# Side-chain recognition at the surface of a Knr4/Smi1-like protein

The target, a Knr4/Smi1-like domain-containing protein from Paenibacillus (possibly one domain of it): MSAHLRPDYTASLGSGHREGQPAISDIVPDAPKLLQAIYSQVSGTSSDEEEPSLIEFIPGYRLIHIQEYVQEIKVLESILKEKGCSGGGTVLPILTNYGSDFICYYQSEDGTERICDLLHDYGDLAVMYDSPEKFLETLCEFYKQEVYFLDEEGYLDCDLVLEGEVGAALNPSANYWSE

The starting design, a 73-residue minibinder: MKLSERQKRFLRYRLYKAIIKAGNKGNKKSPQDLFDEFIPELEELENVDDEDLRLFMRFFRRVYLFQQFKRNR

A model of the two together, with the target as the first chain:
Amino acid sequence: MSAHLRPDYTASLGSGHREGQPAISDIVPDAPKLLQAIYSQVSGTSSDEEEPSLIEFIPGYRLIHIQEYVQEIKVLESILKEKGCSGGGTVLPILTNYGSDFICYYQSEDGTERICDLLHDYGDLAVMYDSPEKFLETLCEFYKQEVYFLDEEGYLDCDLVLEGEVGAALNPSANYWSE
Amino acid sequence: MKLSERQKRFLRYRLYKAIIKAGNKGNKKSPQDLFDEFIPELEELENVDDEDLRLFMRFFRRVYLFQQFKRNR
Repeated sequence: MSAHLRPDYTASLGSGHREGQPAISDIVPDAPKLLQAIYSQVSGTSSDEEEPSLIEFIPGYRLIHIQEYVQEIKVLESILKEKGCSGGGTVLPILTNYGSDFICYYQSEDGTERICDLLHDYGDLAVMYDSPEKFLETLCEFYKQEVYFLDEEGYLDCDLVLEGEVGAALNPSANYWSE
Repeated sequence: MKLSERQKRFLRYRLYKAIIKAGNKGNKKSPQDLFDEFIPELEELENVDDEDLRLFMRFFRRVYLFQQFKRNR
């Protein structure tokens, strides 16, 4: 997922199948295929990871470590309850930052799946990717087209203009990219 | 005239990156002084209101404090 251009980061994510570590299906009954696919391959990044080049799955966000997933669900549920923004749908965290913002799996009551951006203090769920498949496809394309790249200090960085163009092309239902 | 969701995310990313890079350079400035260096960049966006600035500073302080906890274990 994160491309082999970042081998130390890729190695830092750990393996998905581990003795003594919960499976995502143990935490979330009937876990979405996206989450099963992610955590079958990797464990994620611990919130206390100190090396900045090993934190970011995408610019600004880490992939939630499976051992911390229950805690992050609690944080997300607290925000959703306070803000009343879930619309009756199922919301599950995927990526987070150190300010309690999330990029989330969202399934509406009719079964439609989206990936949404949540800024905890604004409290709006904004559709960011049209589907879980588009989330993965768009991220792969961001790396292929160098929307995401490493800066001269080795940290993950992003081409904002190109991000908007590629994001909009792959996710035409999401106004997020054309704003 | 409001900030878009993508703009808000990017500004938070920029603030986060500033904290990381300042810490790597042995920064001695207070959180407020570091945030104040970003004010001109935020003010280039005509639609940043006082509530946006308050929320960005709150986000900035949370990340700064979390980074300090990691270093001080």

The site spans target helices, strands and loops. It mixes acidic residues, including D101, D117, D121, D124 and E163, with aromatic ones such as Y98, Y122, Y155, Y176 and W177. The binder meets it mainly through helices 1 and 3. All structures and changes in binding described here are computed, not measured.

Each mutant carries one or more binder substitutions and is compared with the working design, the best one up to that point.

## 1. R73→P

The binder's last residue, R73, lies in a loop and forms a salt bridge with target E50. Introduced into the starting design, R73→P produces no net change in predicted binding and is not retained. Proline makes no lasting contact, which suggests that this terminal ion pair contributes little.

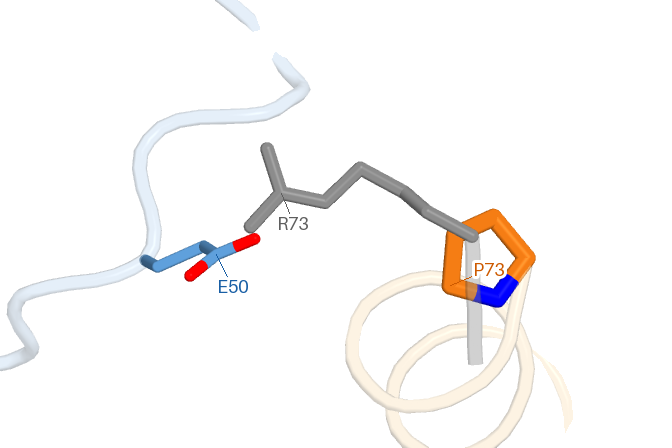
R73→P beside target E50, with the old side chain in gray, the new one in orange and target residues in blue. Throughout, dashed lines are the polar contacts of just the one model drawn; only those that persist from model to model count as bonds in the text.

## 2. K25→S

K25, in binder helix 1, only grazes target E153. Modelled binding after K25→S moves neither up nor down appreciably, so lysine stays. Serine has no regular partner, while binder R73 picks up a contact with target D48. There was probably little at position 25 to lose.

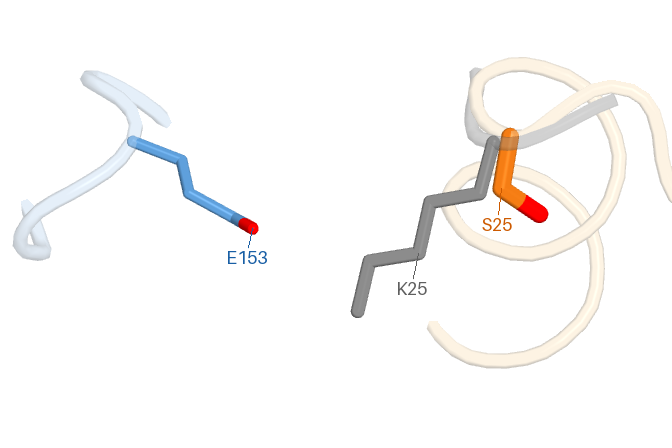
K25→S near target E153.

## 3. R6→L

In helix 1, R6 forms a salt bridge with target E163, hydrogen-bonds to the backbone of L160 and rests against Y176 and W177. The substitution R6→L seems to hurt predicted binding severely and is discarded. The mutant cannot be placed reliably on the target. Leucine lacks arginine's reach, charge and hydrogen-bond donors, any of which may matter here.

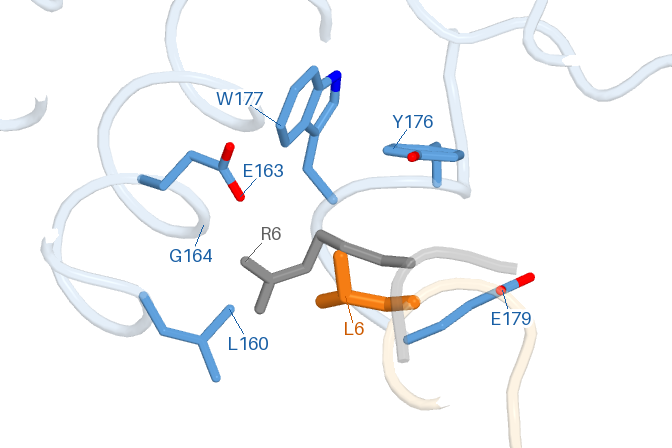
R6→L, overlaid on the earlier design's pose, among target L160, E163, Y176 and W177.

## 4. R12→H

R12, also in helix 1, forms salt bridges with target D101 and D121. Placed in the working design, R12→H produces a large predicted gain in binding and is carried forward.

Histidine hydrogen-bonds to D101, while binder R62 takes over the D121 salt bridge and bonds to the target's G99 backbone. Replacing R12 with a shorter, largely neutral residue may relieve competition between the arginines. The gain comes despite lost binder contacts from Y13 to target D157, Y16 to E56 and K17 to the L156 backbone.

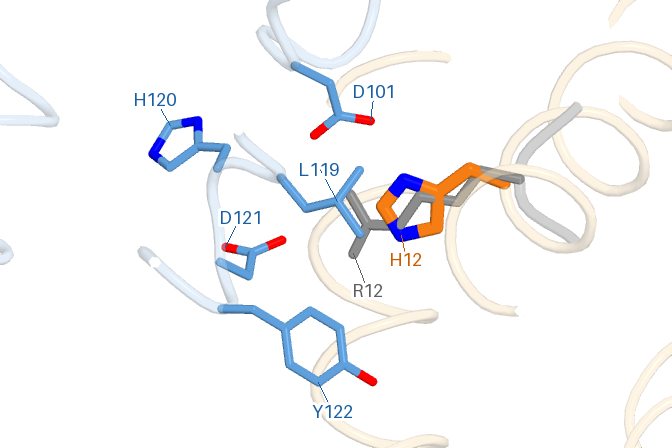
R12→H with target D101, L119, H120, D121 and Y122.

## 5. R6→L

The same substitution now enters the H12 background, where R6 still engages target L160, E163, Y176 and W177. Predicted binding moves sharply downward, and arginine is kept. Again no dependable pose emerges, so H12 apparently cannot compensate for what R6 supplies.

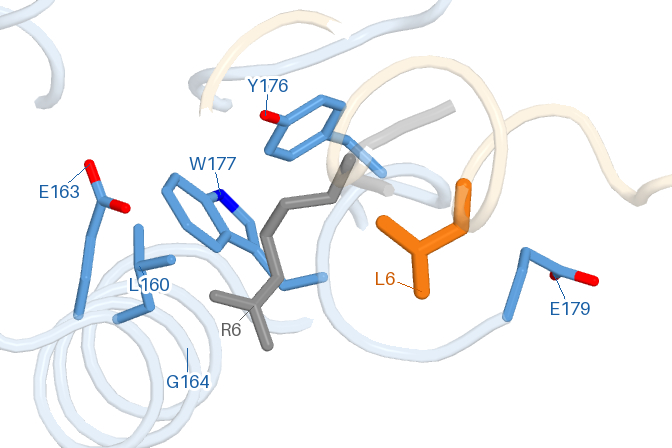
R6→L with target L160, E163, G164, Y176 and W177.

## 6. I20→M

I20, in helix 1, now just brushes target Y155. I20→M seems not to matter for predicted binding and is left behind. The longer, flexible methionine settles against Y155, as does binder Y16, but the added contact brings no evident reward.

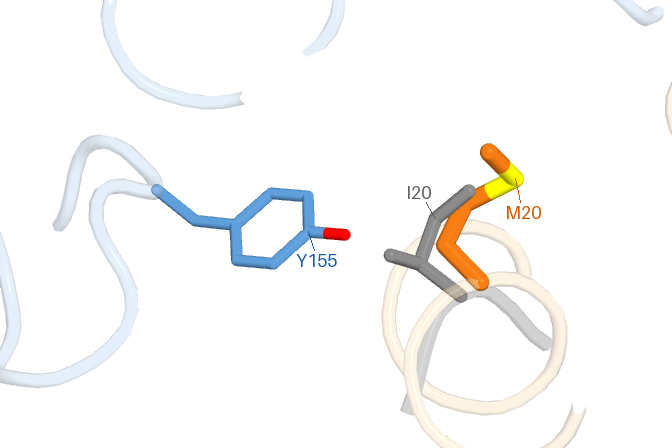
I20→M beside target Y155.

## 7. R62→S

From helix 3, R62 pairs with target D121, hydrogen-bonds to the G99 backbone and lies against G99 and H120. Introducing R62→S produces a large loss in computed binding, and the mutant is dropped. Its position on the target becomes uncertain. Serine is presumably too short to span these partners, and it has no charge to offer D121.

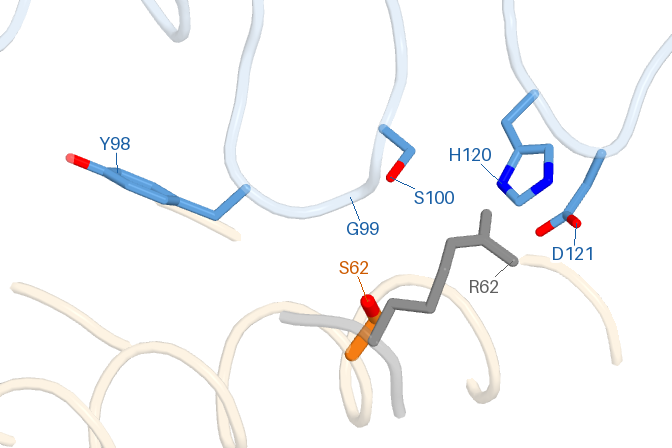
R62→S facing target G99, H120 and D121.

## 8. E5→R + K8→Q

Both positions lie in helix 1. E5 touches target A126 and Y176 and sits near the like charges of D117 and D124, while K8 lies along L119 and Y122. With both substitutions, modelled binding falls far below that of the working design, and neither is kept.

R5 forms salt bridges and backbone hydrogen bonds with both aspartates. Q8 keeps Y122 but loses L119. In helix 3, binder D52 and L55 lose Y122, and F66 loses target S47. These losses may outweigh the improved charge pairing, but neither substitution can be blamed individually.

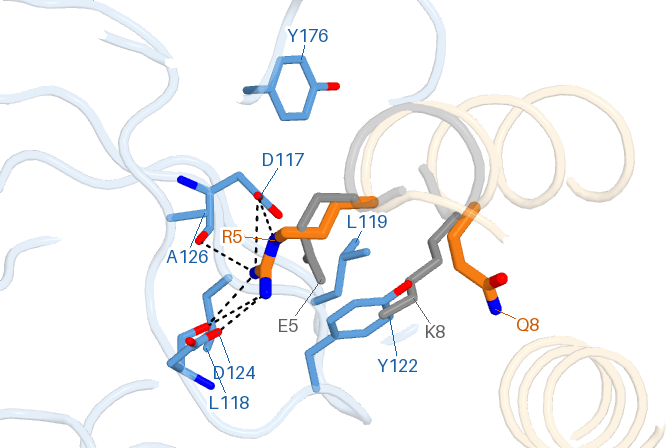
E5→R + K8→Q with target D117, L119, Y122 and D124.

## 9. E5→Q + Q67→L

E5 still sits close to target D117 and D124, and Q67, in helix 3, has no regular target partner. Together, E5→Q + Q67→L seem to help predicted binding, and both join the working design.

Q5 hydrogen-bonds to the D117 side chain and the backbones of both aspartates, and L67 rests against target Y98. Binder R6 adds contact with target L160, and Y13 regains its bond to D157. Removing charge repulsion and covering an aromatic ring are both plausible benefits, though their shares cannot be separated.

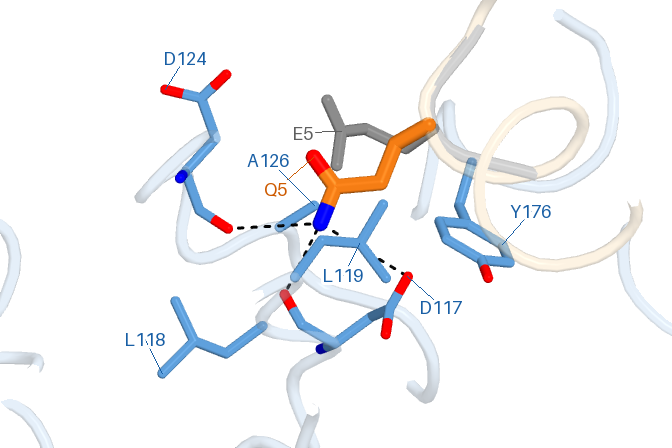
E5→Q with target D117, L119, D124, A126 and Y176.

## 10. Y16→F + K70→W

Y16, in helix 1, lies against target G60 and Y98. K70, in helix 3, touches D48 and hydrogen-bonds to Y98 and the backbones of S47 and E49. In the working design, Y16→F + K70→W produces a predicted loss in binding and is not adopted.

F16 preserves the tyrosine's contacts, whereas W70 only skims S47, D48 and E50. Losing lysine's hydrogen bonds in this acidic loop is the likelier cause, although neither substitution is tested alone.

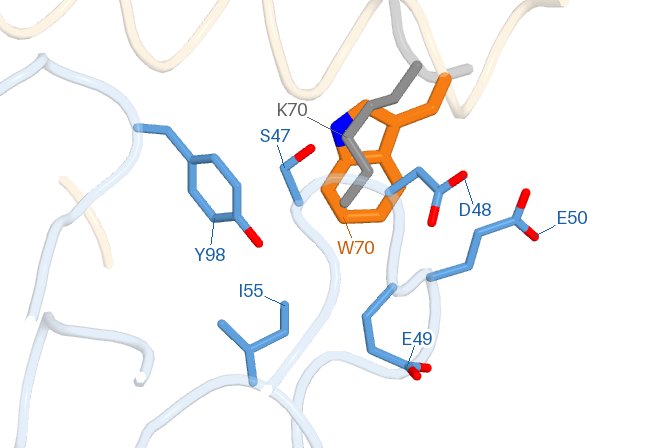
K70→W beside target S47, D48, E49, E50 and Y98.

## 11. F56→V

F56, in helix 3, has only a glancing contact with target Y122. After F56→V, computed binding moves steeply downward, so phenylalanine remains.

Valine has no persistent target contact. Binder D52 loses its hydrogen bond to Y122, while K70 gains contact with target E50. These shifts hardly explain so large a loss. The ring may support the binder's own fold, which a smaller, β-branched residue could disturb.

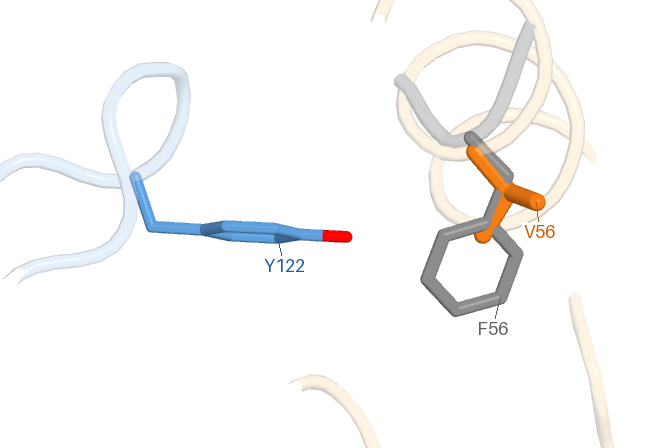
F56→V near target Y122.

## 12. R6→Y

R6 retains its salt bridge with target E163, its bond to the L160 backbone and its contacts with Y176 and W177. R6→Y appears to hurt predicted binding and is set aside.

Tyrosine fits among the same residues, hydrogen-bonding to E163 and the backbones of L160 and G164. Its size and polarity may explain why it costs less than leucine did. Both replacements lack a positive charge, which suggests that the salt bridge matters.

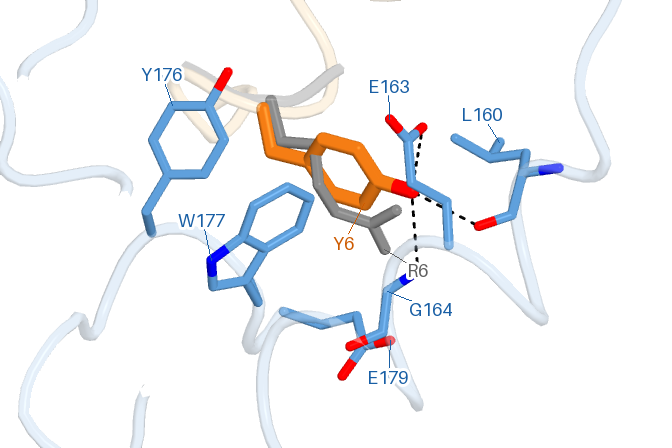
R6→Y among target L160, E163, G164, Y176 and W177.

## 13. R9→P

R9, in helix 1, also pairs with target E163, hydrogen-bonds to Y176 and contacts Y61 and M128. Introducing R9→P produces a loss in modelled binding, and the working design stands.

Proline contacts only L119. Binder Y13 gains a bond to target E56, but Q5 loses L119 and its bonds to the D117 and D124 backbones. Proline lacks a backbone NH, so it may distort the helix as well as remove arginine's interactions.

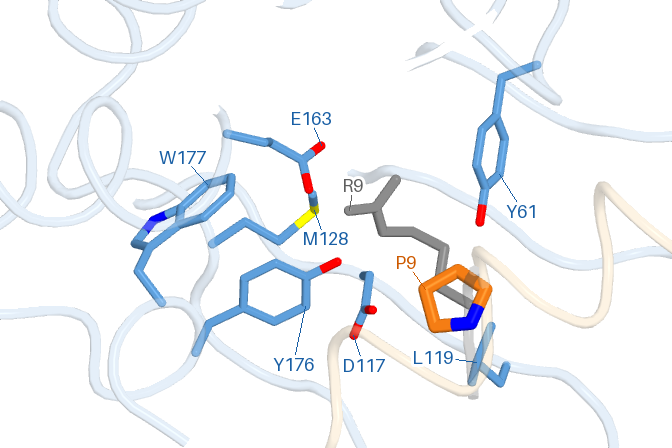
R9→P with target Y61, L119, M128, E163 and Y176.

## 14. K8→R + L55→F

K8 lies along target L119 and Y122, and L55, in helix 3, contacts D121 and Y122. Predicted binding after the paired substitution drops far below that of the working design, and both are rejected.

R8 keeps lysine's partners, but F55 loses Y122. Binder Q5 loses its bond to the target's D117 side chain and its contact with A126, and Y13 loses G60. Larger side chains around Y122 may unseat helix 1, though either substitution could be responsible.

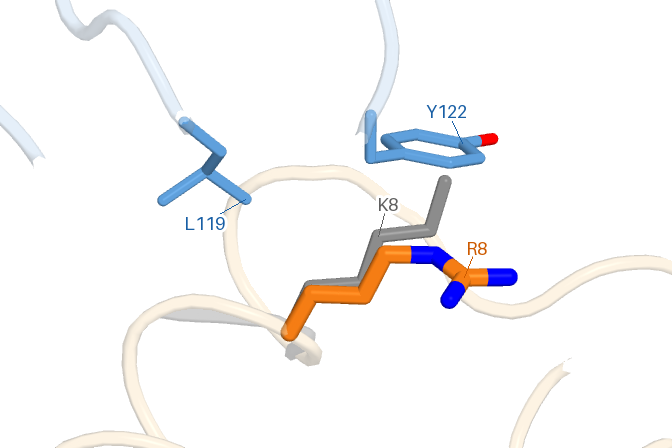
K8→R beside target L119 and Y122.

## 15. K21→W

K21, in helix 1, forms a salt bridge with target E153. K21→W seems to make little difference to predicted binding and is not kept. Tryptophan finds no stable partner, so the ion pair appears dispensable, perhaps because water competes for it.

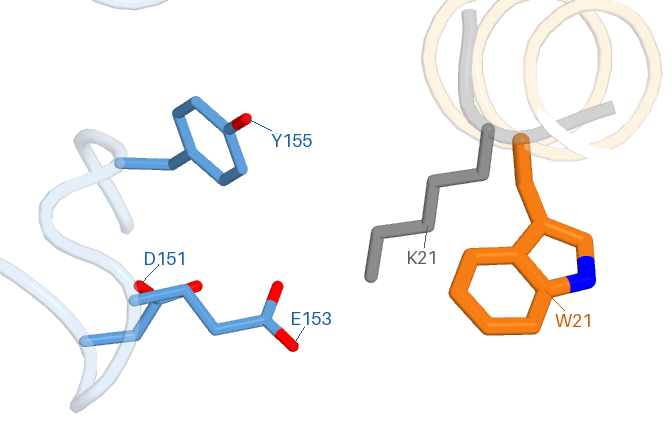
K21→W near target D151, E153 and Y155.

## 16. Y16→Q

The ring of binder Y16 rests against target G60 and Y98 without hydrogen-bonding to either. On its own, Y16→Q produces a gain in predicted binding and enters the working design.

Glutamine stays in contact with Y98 and hydrogen-bonds to the backbones of both residues, while binder I20 now reaches Y98 too. The amide probably satisfies backbone groups that tyrosine and phenylalanine only cover.

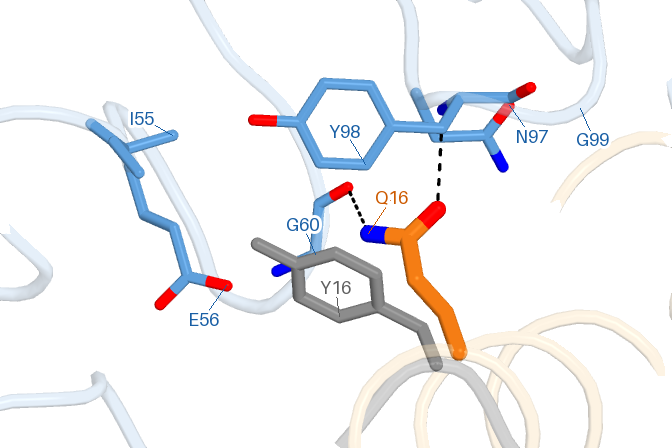
Y16→Q with target G60, N97, Y98 and G99.

## 17. K21→R

Binder K21 is still paired with target E153. With K21→R, modelled binding moves neither clearly up nor clearly down, and lysine stays. Arginine bridges to both D151 and E153. Since removing the charge also changed little, this acidic patch probably offers little net benefit to position 21.

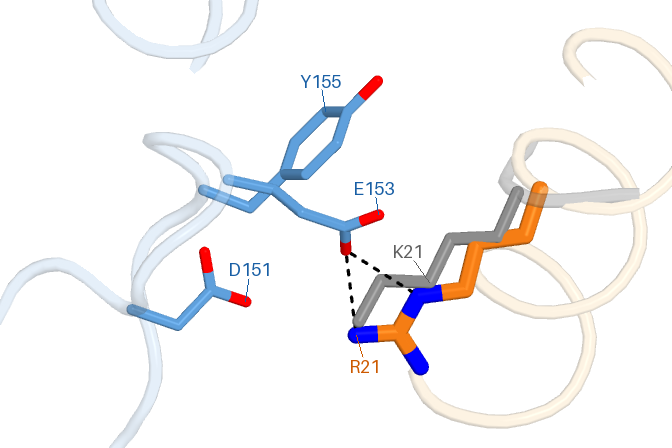
K21→R with target D151, E153 and Y155.

## 18. K8→Q + I20→L

In helix 1, K8 contacts target L119 and Y122, and I20 contacts Y98 and Y155. The combination K8→Q + I20→L seems to hurt predicted binding badly and is discarded.

Both new residues keep the old partners. Binder Q5 loses packing contact with target D117 and A126, and H12 with L119, while L3 bonds to Y122 and K17 pairs with D157. These rearrangements do not readily explain the size of the loss. Every mutant that replaces K8 fares much worse, but each also carries another substitution.

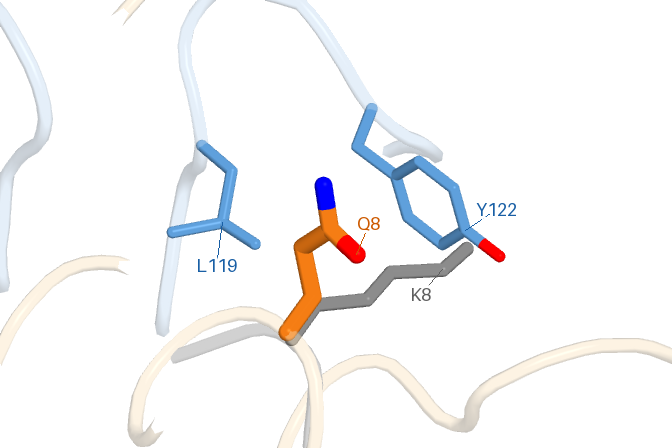
K8→Q beside target L119 and Y122.

## What the target asks of a binder

The best design overall is mutant 16, which carries E5→Q + R12→H + Y16→Q + Q67→L. It is predicted to bind far better than the starting design, with a confidently modelled interface.

Its sequence: MKLSQRQKRFLHYRLQKAIIKAGNKGNKKSPQDLFDEFIPELEELENVDDEDLRLFMRFFRRVYLFLQFKRNR

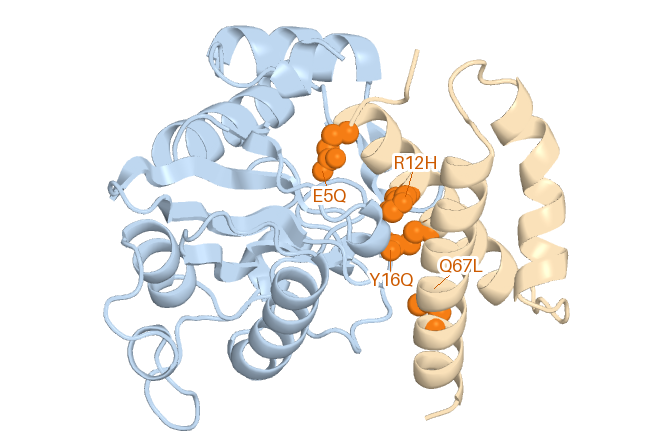
The final complex, with the target in pale blue, the binder in pale orange and the side chains that differ from the start as orange spheres.

The predictions favor arginine at binder positions 6 and 9, around target E163 and Y176, and at 62, where it spans target G99 and D121. In each case, charge comes with hydrogen bonding and close packing. The binder's salt bridges at 21 and 73 appear optional, and positions 20 and 25 tolerate methionine and serine, respectively.

Although the site is acidic, the predictions also favor uncharged polar residues: histidine at 12, facing target D101, and glutamine at 16, facing the G60 and Y98 backbones. Glutamine at 5, beside target D117 and D124, and leucine at 67, against Y98, are favored as a pair.

The computed results argue against shrinking F56, putting proline at 9 or removing the charge at 6 or 62. On evidence from paired substitutions only, they also favor leaving binder K8 and L55 in place around target Y122, and K70 at the acidic loop.